User: What surface of its target does this nanobody cover? The target is a type II toxin-antitoxin RelE/ParE family toxin from Roseivirga pacifica.

Target sequence: MKVIWTDKAKSHVRDIYNFYSKKVSVSLAKRISLRITQKPKILTKQPQIGQKETLLREINPELRYLVEGNYKIIYLLTNTEIVIVSVFDTRQEPNKIKNF

Starting nanobody: EVQLLESGGGLVQPGGSLRLSCAASGRTFTLLRDAWFRQAPGKERELVSEIYVGLPPDYADSVKGRFTISRDNSKNTLYLQMNSLKPEDTAVYYCNAGYRYGGRTYNYWGQGTLVTVSS

The two are predicted to dock like this:
Amino acid sequence: MKVIWTDKAKSHVRDIYNFYSKKVSVSLAKRISLRITQKPKILTKQPQIGQKETLLREINPELRYLVEGNYKIIYLLTNTEIVIVSVFDTRQEPNKIKNF
Amino acid sequence: EVQLLESGGGLVQPGGSLRLSCAASGRTFTLLRDAWFRQAPGKERELVSEIYVGLPPDYADSVKGRFTISRDNSKNTLYLQMNSLKPEDTAVYYCNAGYRYGGRTYNYWGQGTLVTVSS
């Protein structure tokens, strides 16, 4: 099953990279970003391994998430594909994440 | 093909309320995003509010606190509750939805519904 990244999810990873690149180092920014982008590869073999996302279930009951460090990686599971829709810092309230 | 049909527009006094609906019909695929846009005379179309799957609803600053976007999945219908309406809210309101099908995202637009806020 194929993993697809939405433009919004890519922008979330880019924002995380920019934050750490600016505040700490390019090396840390690269490492964190790689862990986030590599984590969903498990879904190609085990698409249902993520926990169901209960905060947004009224919007879409097929949302699930993976955890990588302090980040939730929220994905939509369909019959044919896995769509990464957002990357969210678990130390912040969900509604504080800026959306486009 | 997905078809979007807006309804609920009309004439209302300043301070009044309206509820817009957008019913989706036809072949429906996996919904990625719903949104309301508006276009006032002589202005560019602007985003009013959206629900992107996996994220909380988002609003343009000009409507925040006055408008509420919601969706009824059992009816395939998107809503916009508009309260405390101002003359500046006068526009044609459009429904927009993005669906995933065959590895692609397809975007559909409704025909629009007119909202007039006037004394």

Model: It covers a patch of the target's strands, including L76, V85 and S86, bordered by helix residue K8 and loop residues T6, E58, N60, T78 and E81. All structures and binding outcomes here are computed rather than measured. Numbering runs sequentially along each chain, without an antibody scheme.

User: The binder's L31, in CDR1, grazes target N60 and L76. Which way does L31V shift predicted affinity?

Model: Upward; affinity likely rises, and this becomes the working design. The valine makes no steady target contact, and packing is lost between binder T30 and target L76, and between binder L55 and target S86. The contacts don't explain the gain.

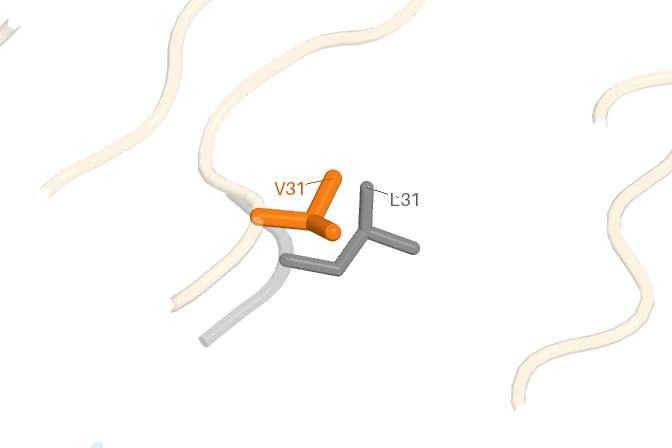
L31V, with no target residue near enough to draw; throughout the close-ups, old side chains are gray, new ones orange and target residues blue. These views use one predicted model apiece and draw its polar contacts as dashes; the discussion ignores those that don't recur across predictions.

User: P57 in CDR2 brushes target K98, and G103 in CDR3 brushes target E81. Should P57Y with G103Y be considered a gain-of-binding design?

Model: No, it is predicted to lose a great deal of binding, and it has no reliable placement on the target. Both changes put large rings where compact residues may shape the loops, but their effects can't be separated.

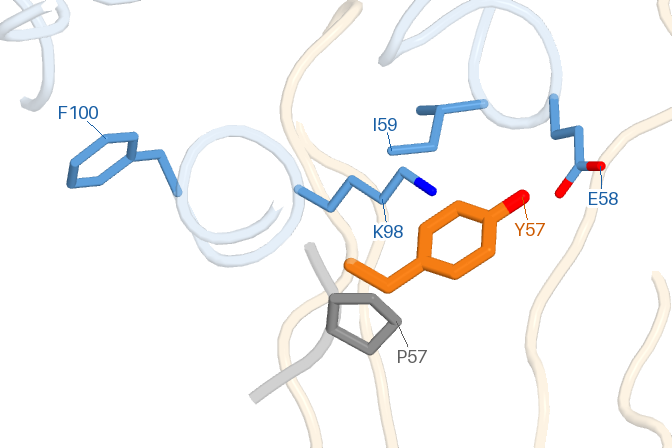
P57Y with target E58, I59, K98 and F100.

User: L32 in CDR1 lightly touches target T6 and V83. How does L32F change affinity?

Model: It probably lowers it sharply. No dependable complex emerges, perhaps because the rigid ring can't fit where leucine does.

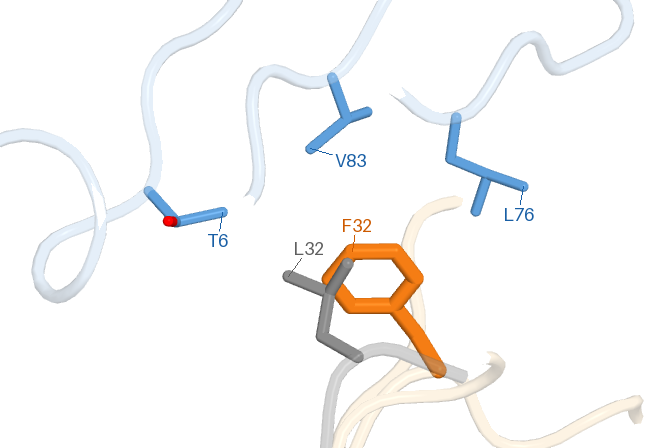
L32F with target T6, L76 and V83.

User: Is L32P, at that same leucine beside target T6 and V83, a gain-of-affinity substitution?

Model: No, predicted affinity falls steeply, and the binding mode is uncertain. Proline is shorter and restricts the backbone. Together with phenylalanine, it suggests that leucine's shape matters, beyond being nonpolar.

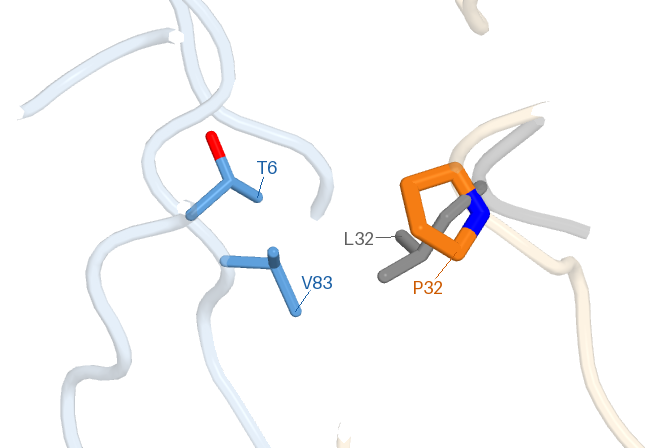
L32P, overlaid on the earlier design's pose, with target T6 and V83.

User: V53 in CDR2 rests against target N60, L76 and V85. Predict the direction in which V53T shifts affinity.

Model: Downward; affinity likely drops, and the nanobody's position becomes doubtful. Threonine has nearly valine's shape but trades a methyl for a hydroxyl, which probably suits this greasy patch poorly.

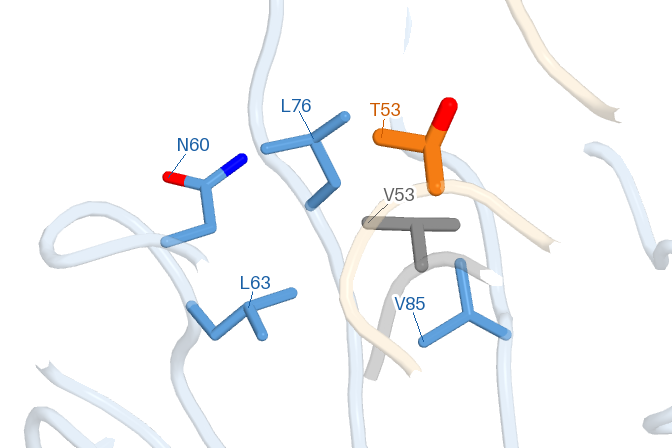
V53T with target N60, L63, L76 and V85.

User: D58 in CDR2 has no lasting contact with the target. Should D58M count as gaining binding?

Model: No, the prediction is about neutral, so the working design keeps D58. Methionine makes no steady contact either, which may be why losing the charge matters little.

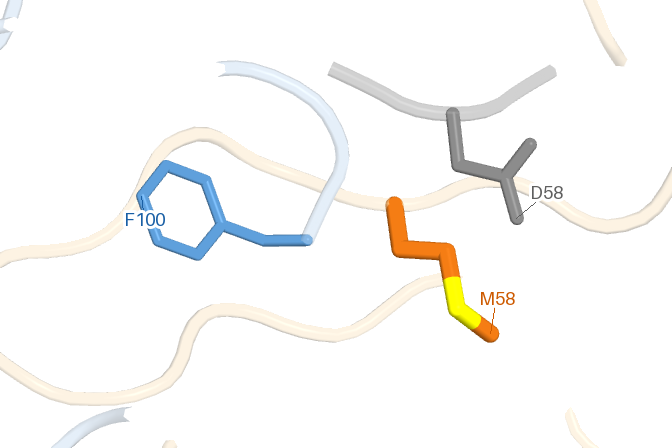
D58M with target F100.

User: How does V53K, replacing the valine against target N60, L76 and V85, change affinity?

Model: It probably lowers it greatly, leaving no trustworthy pose. A long, charged side chain would be costly to bury against leucine and valine.

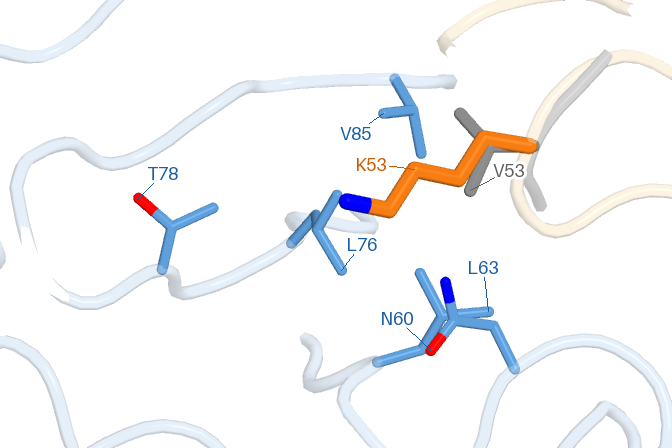
V53K, overlaid on the earlier design's pose, with target N60, L63, L76, T78 and V85.

User: Y52 in CDR2 lies against target K8. Is Y52A a gain-of-affinity substitution?

Model: No, it reduces predicted affinity, and the complex is no longer well defined. The ring probably gives the lysine's hydrocarbon stem a broad surface that alanine can't supply.

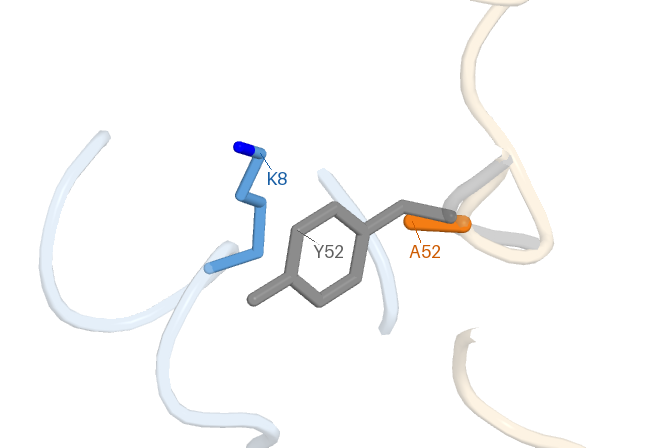
Y52A with target K8.

User: Which way does G103L alone shift affinity, given the glycine's faint contact with target E81?

Model: Downward, and likely a long way, with no convincing placement. Both designs that replace this glycine fare badly, so CDR3 may need its flexibility or lack room for bulk.

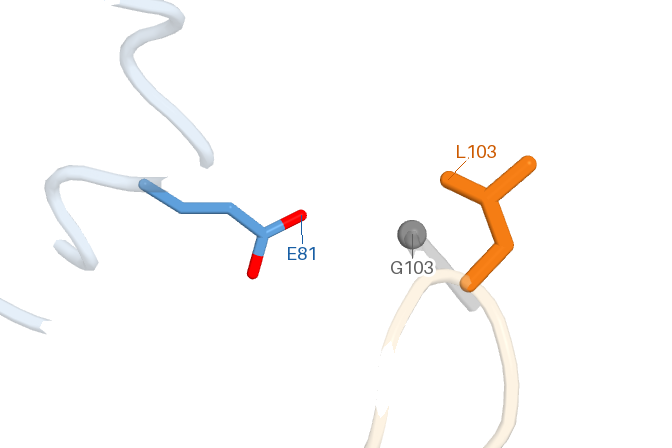
G103L with target E81.

User: D34 in CDR1 has no steady target contact, while G54 in CDR2 skims target L56, I59, L63, V85 and S86. Should D34E with G54S be considered a gain-of-binding design?

Model: Yes, it is predicted to gain binding, and both changes enter the working design. Binder E34 still makes no steady contact, while S54 packs against target I74 and hydrogen-bonds to target S86. A small polar side chain plausibly suits that spot, though neither change is tested alone.

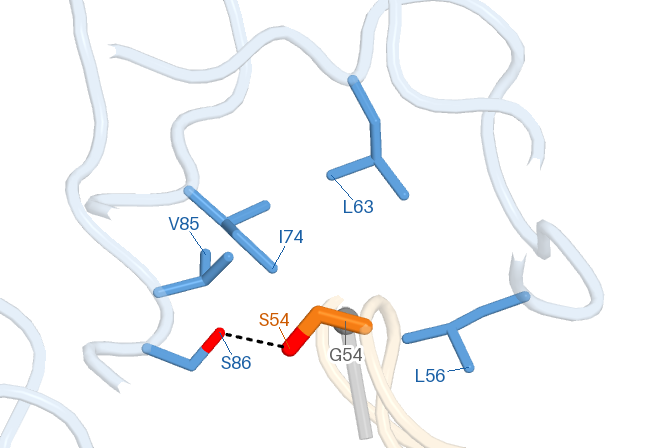
G54S with target L56, L63, I74, V85 and S86.

User: Binder V53 now sits on target L76 and V85. How does V53S change affinity?

Model: It probably lowers it severely, and no clear pose remains. Serine is both polar and smaller, so it would leave the nonpolar patch poorly covered.

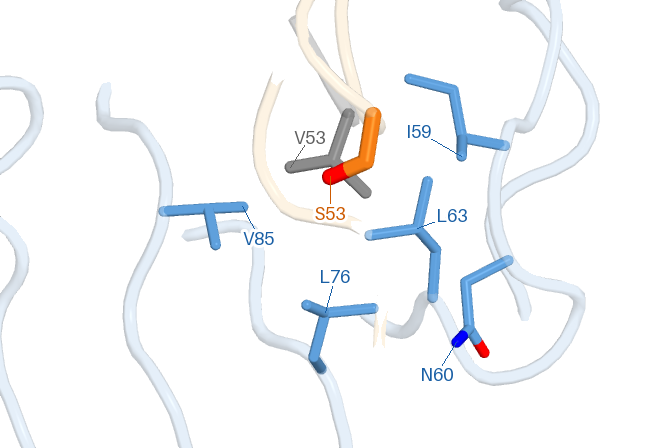
V53S, overlaid on the earlier design's pose, with target I59, N60, L63, L76 and V85.

User: T30 in CDR1 just reaches target L76 and T78. Is T30R a gain-of-affinity substitution?

Model: No, it cuts predicted affinity heavily, and the arrangement is unresolved. Although target E81 is nearby, arginine may be too large and charged for the space beside target L76.

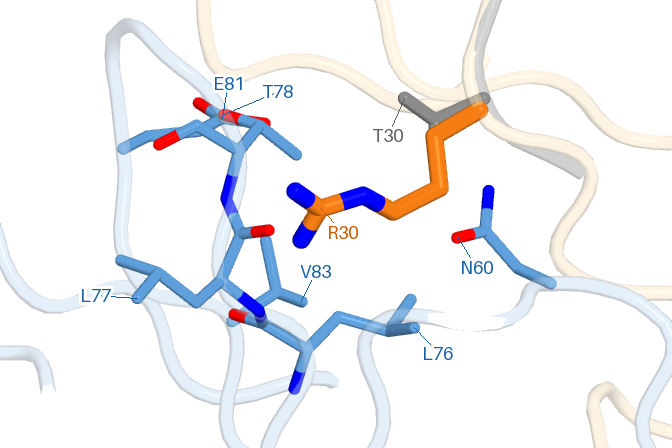
T30R, overlaid on the earlier design's pose, with target N60, L76, L77, T78, E81 and V83.

User: Predict the direction for V53M, again at the valine on target L76 and V85.

Model: Downward; affinity likely plunges, and the placement is unreliable. Methionine is nonpolar but longer and unbranched. All four replacements suggest that this site wants both valine's compact shape and its greasiness.

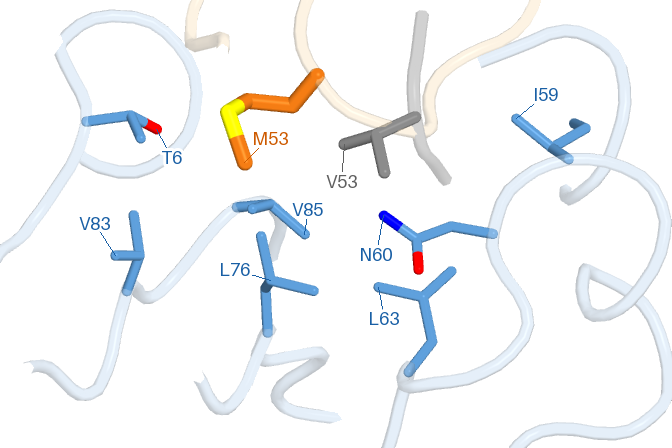
V53M with target T6, I59, N60, L63, L76, V83 and V85.

User: P56 in CDR2 leans on target K98. R100 in CDR3 forms a salt bridge with target E81 and packs against target V83. Should P56L with R100Y count as gaining binding?

Model: No, a large loss is predicted, with no settled pose. Tyrosine can't keep the salt bridge, and leucine removes proline's backbone restraint. Either or both could be responsible.

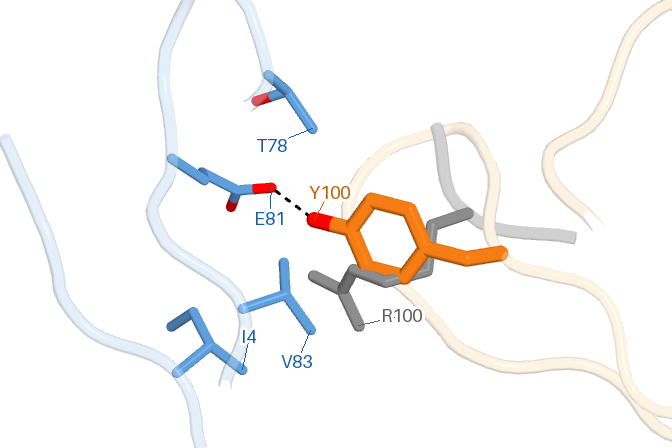
R100Y with target I4, T78, E81 and V83.

User: Binder L55, in CDR2, has only glancing contacts with target K8, R57, I97, K98 and F100. How does L55D change affinity?

Model: It probably raises it, and D55 joins the working design. The aspartate forms a salt bridge with target K8. With several positive residues around, an acid seems a better match than a loosely packed leucine.

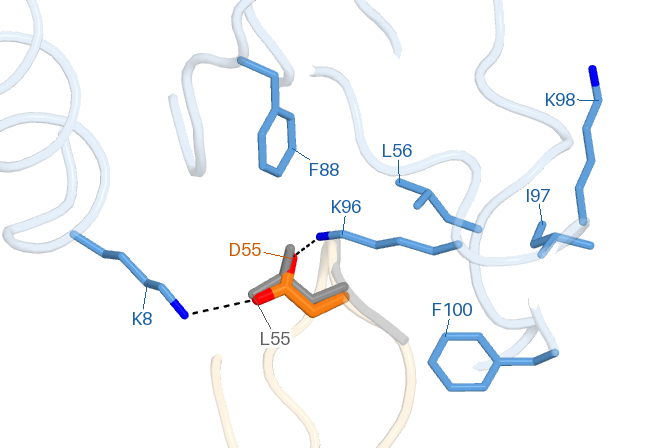
L55D with target K8, L56, F88, K96, I97, K98 and F100.

User: Binder V31 now grazes target L76. Is V31L, restoring the original residue, a gain-of-affinity substitution?

Model: No, predicted affinity drops a long way, and the pose becomes uncertain. Valine is thus favored in two backgrounds. Such slight contact doesn't explain why, though an effect on CDR1's shape is possible.

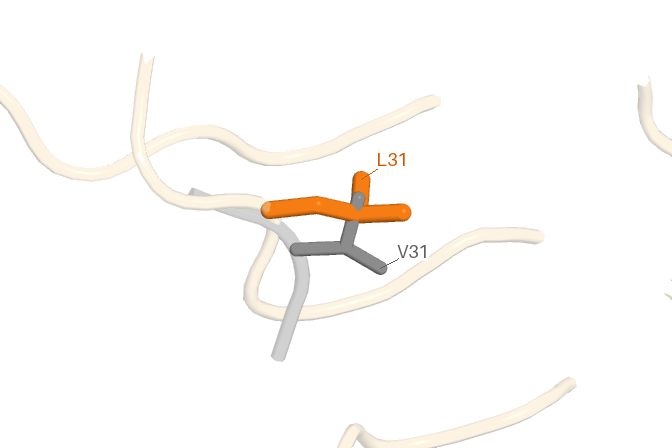
V31L, with no target residue near enough to draw.

User: Binder P56 currently has no steady target contact. Which way does P56R shift affinity?

Model: Downward; affinity likely drops. Yet the arginine packs against target I59 and K98, and binder R100 gains packing on target E81. Those contacts don't account for the loss. Proline may hold CDR2 in shape, which would also fit the design containing P56L.

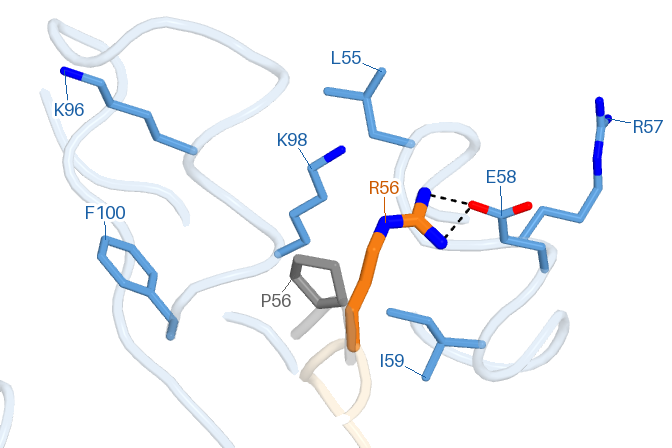
P56R with target L55, R57, E58, I59, K96, K98 and F100.

User: I51 in CDR2 brushes target R57 and I59. Should I51L be considered a gain-of-binding design?

Model: Yes, it gains predicted binding and becomes the working design. The leucine packs against target E58 and I59. Binder V31 and V53 also pick up target I59, and binder S54 gains a backbone hydrogen bond to target R57. Moving the side chain's branch point probably lets this target loop nestle closer.

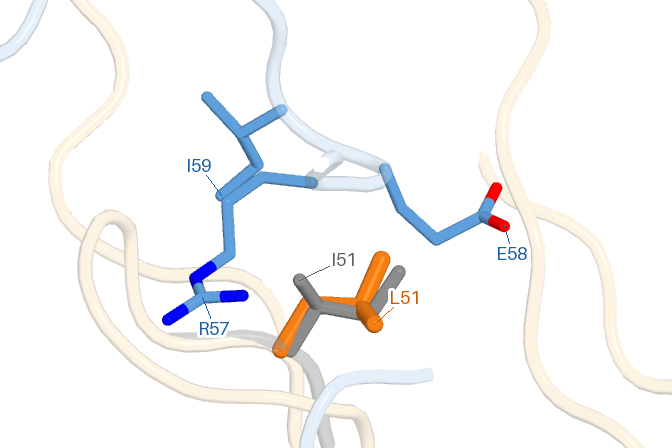
I51L with target R57, E58 and I59.

User: Binder Y52 now packs against target K8 and V85, and hydrogen-bonds to target T6 and the backbone of V85. Binder P57 grazes target E58. How does Y52T with P57I change affinity?

Model: It probably lowers it drastically. T52 only skims target K8 and I59, and I57 still just grazes target E58. Binder R100 gains packing on target E81, but binder L32 loses target T6, and binder S54 loses its hydrogen bond to target S86. Losing the tyrosine is a plausible cause, as with Y52A, though P57I may contribute.

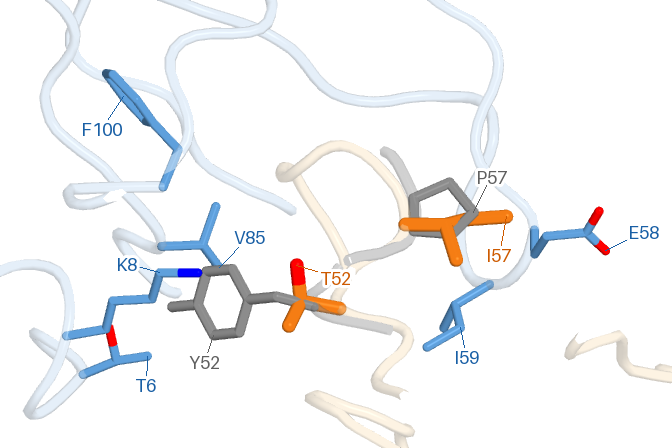
Y52T and P57I with target T6, K8, E58, I59, V85 and F100.

User: Which design comes out best overall?

Model: The one carrying L31V, D34E, I51L, G54S and L55D. It is predicted to bind far better than the start, with a confidently modelled interface.

Its sequence: EVQLLESGGGLVQPGGSLRLSCAASGRTFTVLREAWFRQAPGKERELVSELYVSDPPDYADSVKGRFTISRDNSKNTLYLQMNSLKPEDTAVYYCNAGYRYGGRTYNYWGQGTLVTVSS

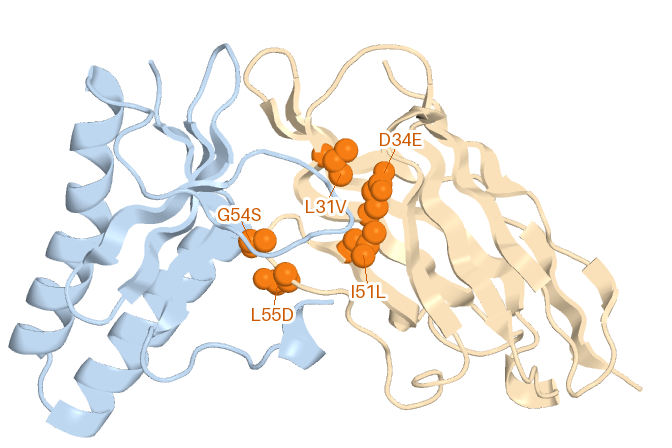
The final complex, with the target pale blue, the binder pale orange and side chains that differ from the start as orange spheres.

User: What does this target want from a binder?

Model: The predictions favor a closely fitted CDR2. Binder position 53 wants valine, against target I59, P61, L76 and V85. Position 52 wants tyrosine, which packs and hydrogen-bonds around target T6, K8 and V85. Leucine at 51 fits target E58 and I59, and aspartate at 55 pairs with target K8. Serine at 54 bonds to target R57 and S86, though its predicted benefit is inseparable from D34E.

Around that core, the models favor binder T30 on target L76, V31 on target I59 and L32 on target T6. Binder R100 pairs with target E81 and covers target I4 and V83, while framework residues R71 and N73 engage the target's E58 loop.

In the binder, the predictions argue against polar or longer residues at 53, small ones at 52, arginine at 30 or 56, leucine at 31, phenylalanine or proline at 32, and bulk at 103.